# Editing a minibinder against caspase-3

The target is caspase-3 from Xenopus laevis.

Target sequence: SCSEPREEIQRIPVEADFLYAYSTVPGYCSWRDKMDGSWFIQSLCKMIKLYGSHLELIQILTCVNHMVALDFETFHAKKQIPCVVSMLTKSFYFFK

Starting binder: NDKIELFLLLLRLLEAALTGDETVAVAVVDAGNPKYVYEAEVDDDDNGRRITVTVIDDDDDVIVIVRIR

The predicted pose of the binder on its target:
Amino acid sequence: SCSEPREEIQRIPVEADFLYAYSTVPGYCSWRDKMDGSWFIQSLCKMIKLYGSHLELIQILTCVNHMVALDFETFHAKKQIPCVVSMLTKSFYFFK
Amino acid sequence: NDKIELFLLLLRLLEAALTGDETVAVAVVDAGNPKYVYEAEVDDDDNGRRITVTVIDDDDDVIVIVRIR
């Protein structure tokens, strides 16, 4: 390791400050309506429009999980749950 | 809010591409399985950071990646 400290420089892991929003659990299907499109994208757009002015991104993505899980199913009663993986070190807001 | 509008624009472009409408995104094909990648970057001058949003779409799932630098 380096013997010389660098004042006022804070190093963080290269993996930090990423967030992944998966439309479904890995290995499972992500469903789409023929007319309305991806369940996940529809829900994400709606929740950002509704809550983007006052909720942080993770809260919005939780709302997306809720909407996709509860409000959608296929003819054969198939369901979907999105998955959020966050390596963010601070809250993310679309607003100031 | 510019960040909200940019993100919504990216998501609408993805949805249009999925319906077979016009696309501005670059399609990336890997081993015969097409992936569509959409990316936008904005400066968040108020907080001194840069935000990159990447959306990856393929047959099996959609991944939204947010990077804050």

Every structure and every effect on binding described here comes from computation, not from measurement.

## Step 1: Position 67

Problem: Does R to F at position 67, in the binder's fourth strand, improve binding, or is it a liability?

Solution: It is a predicted liability. Binder R67 rests against target F18, but with F67 the complex cannot be modelled reliably. A ring might seem a natural partner for F18, yet it apparently cannot replace the flexible, charged arginine.

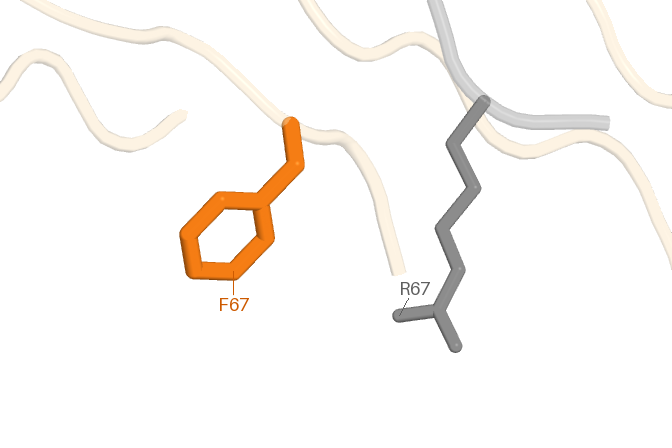
R to F at position 67, old binder overlaid on the new pose, with the old side chain gray, the new orange, and no target residue (blue in other close-ups) near enough to draw. Dashes in these pictures mark polar contacts in a single prediction; the discussion ignores those that don't recur across predictions.

## Step 2: Position 1

Problem: Would N to I at position 1, the binder's first residue, be a step backward?

Solution: No, the prediction is more like standing still, so the parent sequence stays. Binder N1 hydrogen-bonds to the backbone of target F94. The variant's placement is uncertain, so contacts cannot explain the tie.

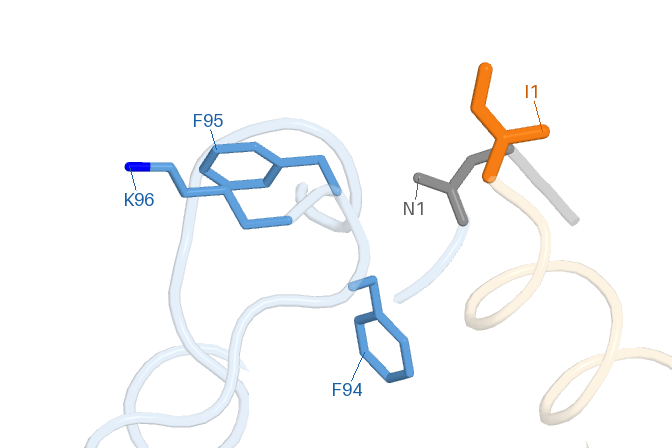
N to I at position 1, with target F94, F95 and K96.

## Step 3: Position 66

Problem: Is binding preserved, improved, or reduced following V to R at position 66, in the fourth strand?

Solution: Predicted binding is reduced. Binder V66 pairs its backbone with target L19 and touches target L57, while R66 yields no dependable pose. A long, charged side chain probably fits poorly in this nonpolar spot.

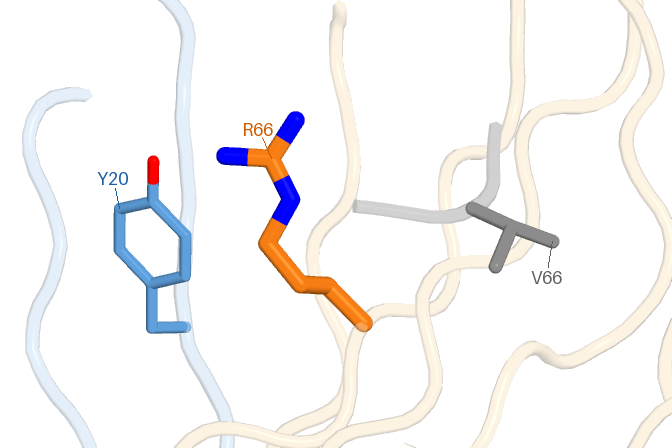
V to R at position 66, old binder overlaid on the new pose, with target Y20.

## Step 4: Position 67

Problem: Does R to K at position 67 help binding, or hurt it?

Solution: Neither; it is predicted to be neutral and is not kept. Binder K67 meets target F18 as arginine does, and retains the positive charge. Among other shifts, binder D46 loses its salt bridge to target K96, while binder T19 gains a hydrogen bond to that residue.

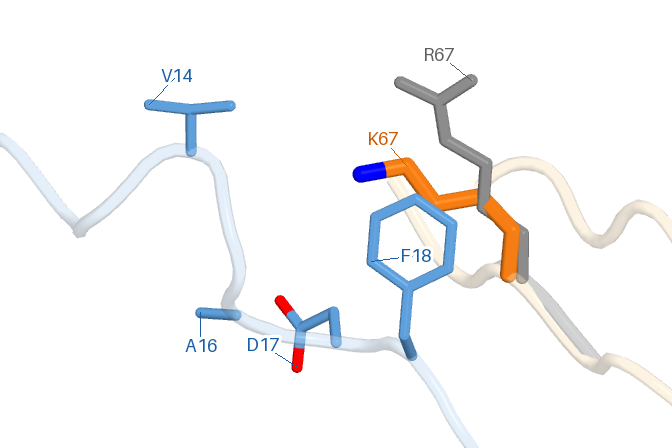
R to K at position 67, with target V14, A16, D17 and F18.

## Step 5: Position 49

Problem: Would R to H at position 49, in the third strand, set this binder back?

Solution: Probably, according to the prediction. Binder R49 only grazes target S91, yet H49 leaves the binder without a reliable placement. So faint a contact does not explain the result.

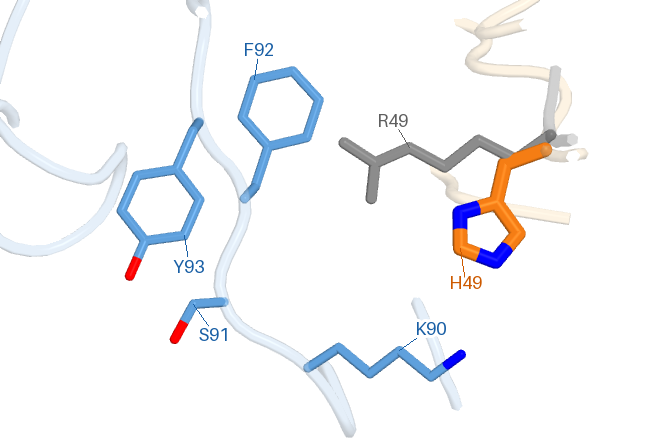
R to H at position 49, with target K90, S91, F92 and Y93.

## Step 6: Position 63

Problem: Is binding preserved, improved, or reduced following I to M at position 63, in the fourth strand?

Solution: It is preserved in the model, and the parent sequence stays. Binder I63 lies against target Y22, and the longer M63 also reaches target Y20. The wider contact, accompanied by gains and losses elsewhere, brings no net benefit.

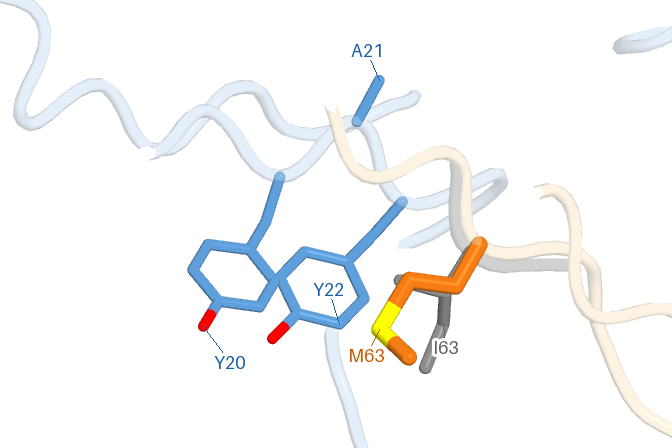
I to M at position 63, with target Y20, A21 and Y22.

## Step 7: Position 62

Problem: Is V to F at position 62, also in the fourth strand, an asset or a liability?

Solution: Neither; the computed effect is neutral, and the edit is dropped. Like V62, binder F62 hydrogen-bonds through its backbone to target S23 and touches target F40 and I41, though it no longer packs against S23. There seems to be room for a ring but no reward.

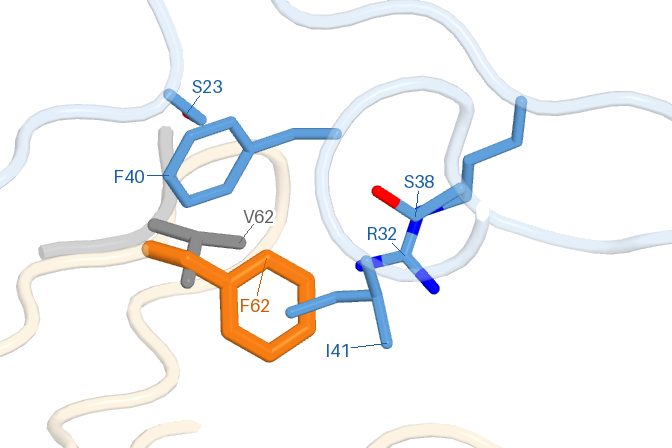
V to F at position 62, with target S23, F40 and I41.

## Step 8: Position 67

Problem: Would R to M at position 67 be a step backward?

Solution: Yes, predicted binding worsens. The contact of binder R67 with target F18 gives way to an uncertain pose. Methionine is long and flexible but uncharged. Since lysine is tolerated and phenylalanine is not, positive charge is probably what matters.

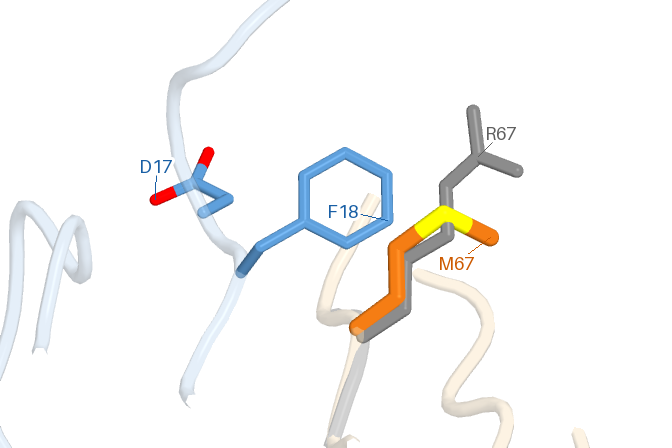
R to M at position 67, with target D17 and F18.

## Step 9: Position 51

Problem: Does binding hold, rise, or fall after I to W at position 51, in the third strand?

Solution: It is expected to fall. Binder I51 sits against target F92, and no trustworthy pose emerges with W51. Both side chains are hydrophobic, so the bulk of tryptophan is the likely trouble.

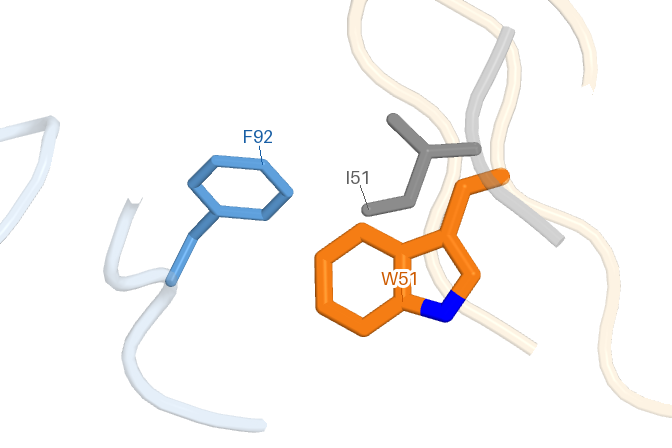
I to W at position 51, with target F92.

## Step 10: Position 46

Problem: Does D to L at position 46, in a binder loop, improve binding, or is it a liability?

Solution: It is a liability in the model. Binder D46 forms a salt bridge with target K96, and the L46 variant cannot be placed with confidence. That bridge disappears harmlessly in step 4, so the loop itself may prefer a small, polar residue.

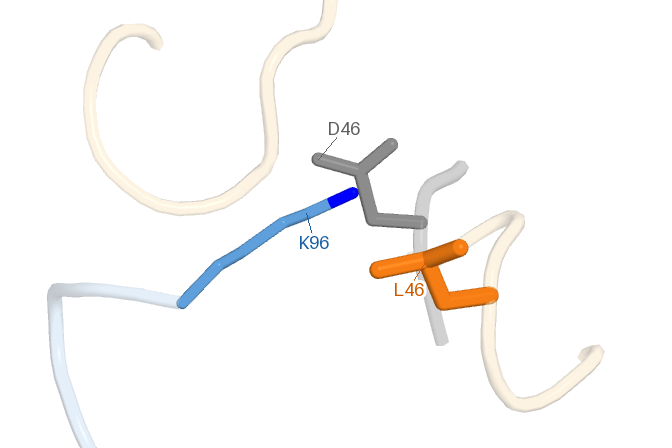
D to L at position 46, with target K96.

## Step 11: Position 60

Problem: Would D to Y at position 60, in the loop before the fourth strand, lose ground?

Solution: Yes, computed binding worsens. Binder D60 shares a backbone hydrogen bond with target S30, whereas Y60 gives no settled pose. Several neutral variants also lose that bond, so a better guess is that aspartate supports the loop's shape.

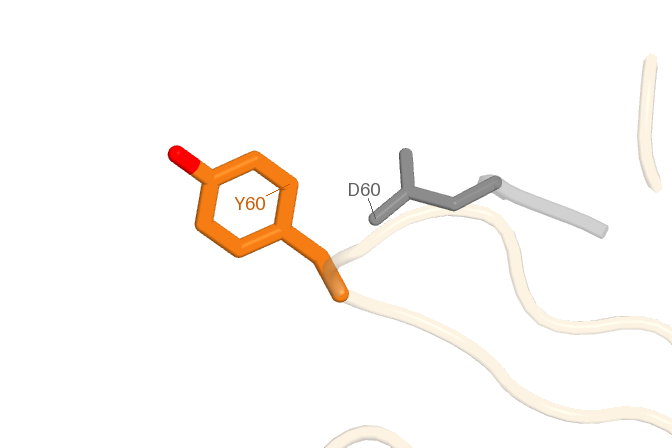
D to Y at position 60, old binder overlaid on the new pose, with no target residue near enough to draw.

## Step 12: Position 4

Problem: Is binding preserved, improved, or reduced following I to E at position 4, in the first helix?

Solution: Predicted binding is greatly improved, and this becomes the parent sequence. Binder I4 touches target F94, while E4 touches target F95 in a shifted pose. Binder K3 gains a hydrogen bond to the backbone of target K96, and binder F7 reaches target G52 and F95. Binder D46 and V66 release target K96 and L57, respectively.

E4 forms no salt bridge with the target, so the gain may owe less to charge than to removing a beta-branched side chain, letting the helix settle against the target's tail.

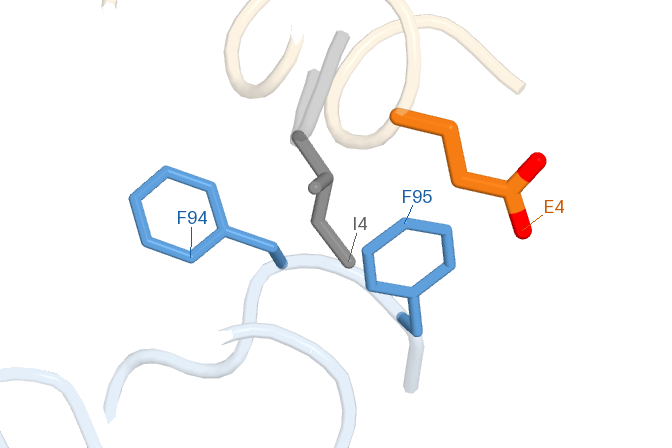
I to E at position 4, old binder overlaid on the new pose, with target F94 and F95.

## Step 13: Position 7

Problem: Does F to V at position 7, in the first helix, help or hinder binding?

Solution: Neither; it is modelled as neutral and is not kept. Binder F7 contacts target I48, G52, F94 and F95, of which the smaller V7 retains only F94 and F95. New packing elsewhere, including binder L11 against target C45, may compensate.

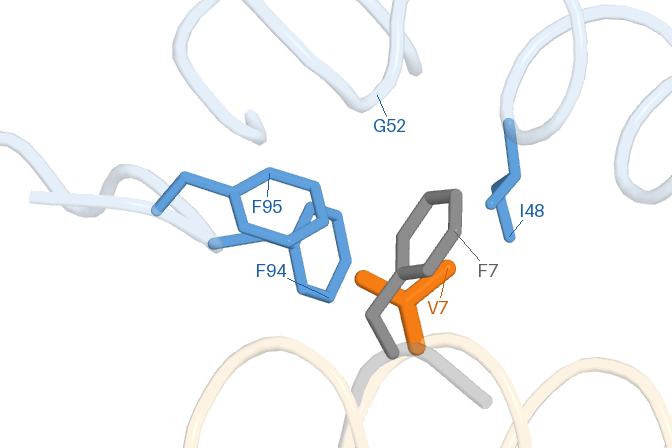
F to V at position 7, with target I48, G52, F94 and F95.

## Step 14: Position 7

Problem: Would F to Y at position 7 be a step backward?

Solution: No, predicted binding stands still, and the parent sequence is unchanged. Binder Y7 meets the same target residues as F7. The ring seems to do the work, with the added hydroxyl merely tolerated.

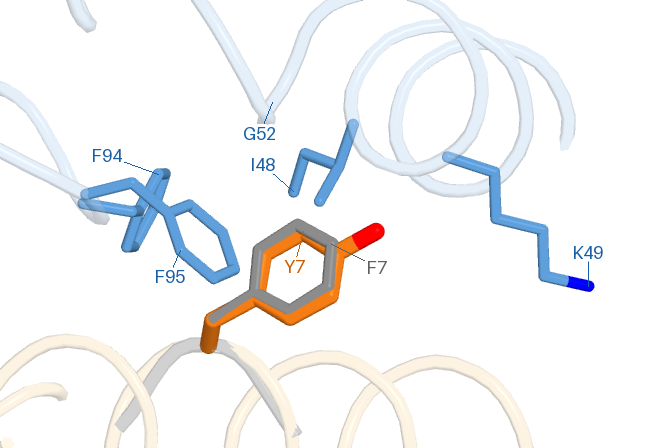
F to Y at position 7, with target I48, G52, F94 and F95.

## Step 15: Position 3

Problem: Is binding preserved, improved, or reduced following K to L at position 3, early in the first helix?

Solution: It is predicted to be preserved, and K3 stays. Binder L3 still lies against target F92 and F94 but loses lysine's hydrogen bonds to the backbone of target Y93 and K96. Nonpolar packing may be enough here.

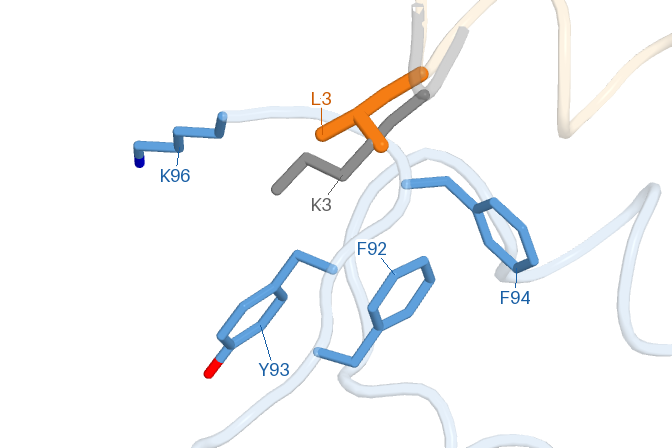
K to L at position 3, with target F92, Y93, F94 and K96.

## Step 16: Position 7

Problem: Does F to M at position 7 improve binding, or is it a liability?

Solution: It improves predicted binding and joins E4 in the parent sequence. Binder M7 keeps contact with target I48, G52 and F94 but gives up F95. Binder E4 trades its own F95 contact for a backbone hydrogen bond with target F94, and binder L11 and L18 gain target C45 and S38, respectively.

Methionine reaches farther than valine and bends more readily than either aromatic residue, which may let the helix seat more closely.

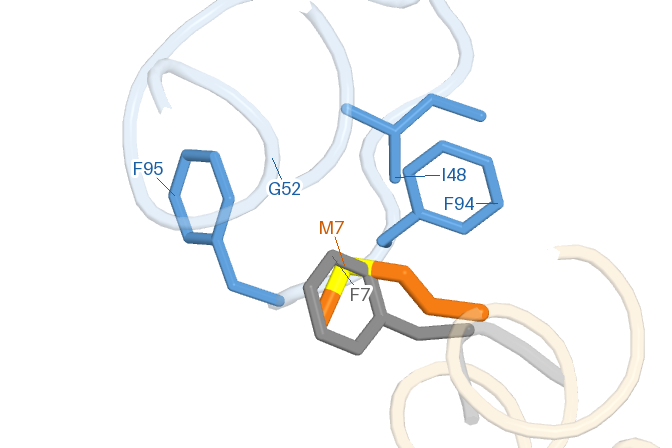
F to M at position 7, with target I48, G52, F94 and F95.

## Step 17: Position 62

Problem: Would V to T at position 62 be a step backward?

Solution: No, it is a slight step forward in the prediction, and it enters the parent sequence. Binder T62 keeps valine's backbone bonds to target S23 and its packing against target F40 and I41. Threonine offers a similar shape with a hydroxyl, but the unchanged contacts do not explain the gain.

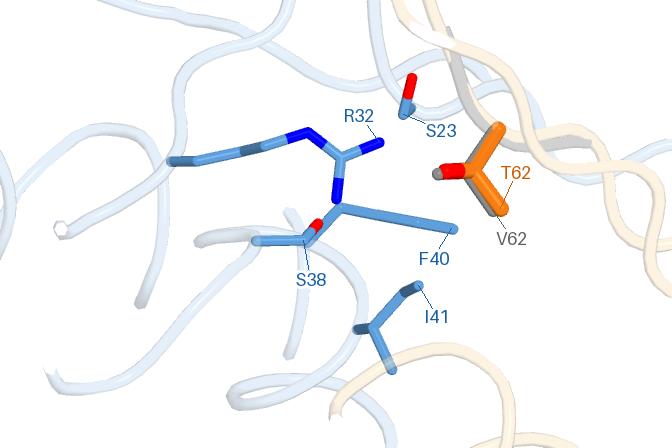
V to T at position 62, with target S23, F40 and I41.

## Step 18: Position 63

Problem: Does binding hold, rise, or fall after I to V at position 63?

Solution: Computed binding holds, and I63 stays. Binder V63 keeps the contact with target Y22 and adds target Y20, as methionine does. This aromatic surface seems to accept aliphatic side chains of several sizes.

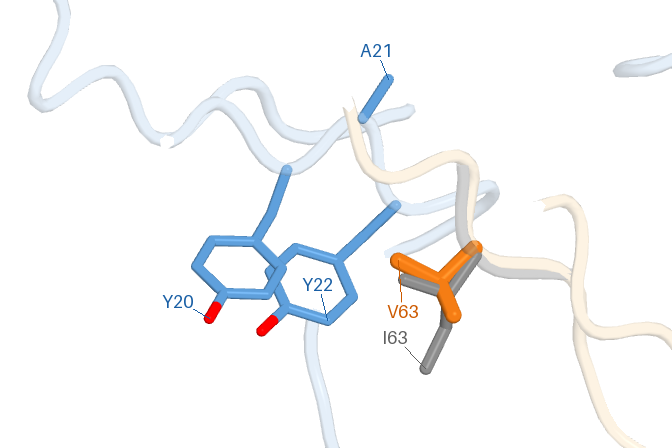
I to V at position 63, with target Y20, A21 and Y22.

## Step 19: Position 4

Problem: Is E to W at position 4 an asset or a liability?

Solution: Neither; it is predicted to be neutral, and E4 stays. Binder W4 retains the backbone bond to target F94 and adds packing against target G52, S53, F94 and F95. Meanwhile, binder R49 moves its salt bridge from target D17 to E15, and binder D57 loses its bridge to target R32. The tie suggests that position 4 does not need a negative charge.

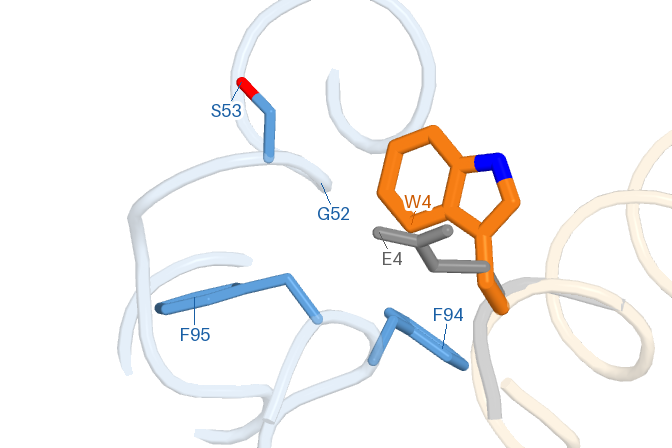
E to W at position 4, with target G52, S53, F94 and F95.

## What the target wants

The best design combines I to E at position 4, F to M at position 7 and V to T at position 62. It is predicted to bind far better than the start, with a confidently modelled interface.

Final binder: NDKEELMLLLLRLLEAALTGDETVAVAVVDAGNPKYVYEAEVDDDDNGRRITVTVIDDDDDTIVIVRIR

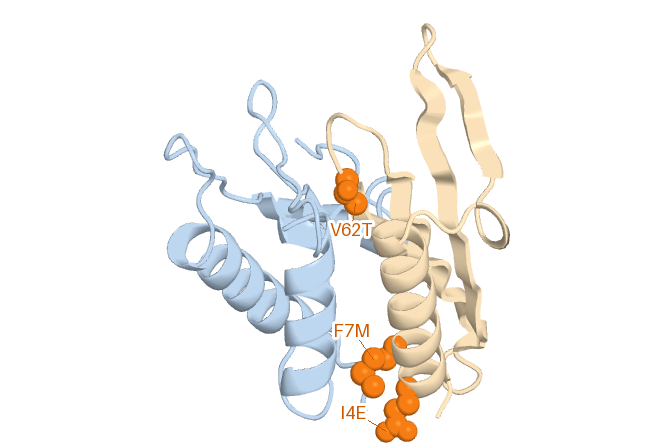
The final complex, with the target pale blue, the binder pale orange, and side chains that differ from the start as orange spheres.

The predictions favor a binder that pairs a strand with the target and lays a helix alongside. Binder positions 62, 64, 66 and 68 bond through their backbones to target S23, A21, L19 and D17. Binder L10, L11, L14 and L18 cover the target helix around I41 to K49, while binder positions 3, 4 and 7 gather around target F94.

On the binder's helix, glutamate or tryptophan is favored over isoleucine at position 4, and flexible methionine does best at 7. Either lysine or leucine serves at 3. On the strand, the predictions lean slightly toward threonine at 62, accept several aliphatic residues at 63, and favor a positive charge at 67.

They argue against arginine at binder position 66, tryptophan at 51, leucine or tyrosine replacing the loop aspartates at 46 and 60, respectively, and probably histidine at 49. Extra bulk and extra contacts alone do not reliably improve predicted binding.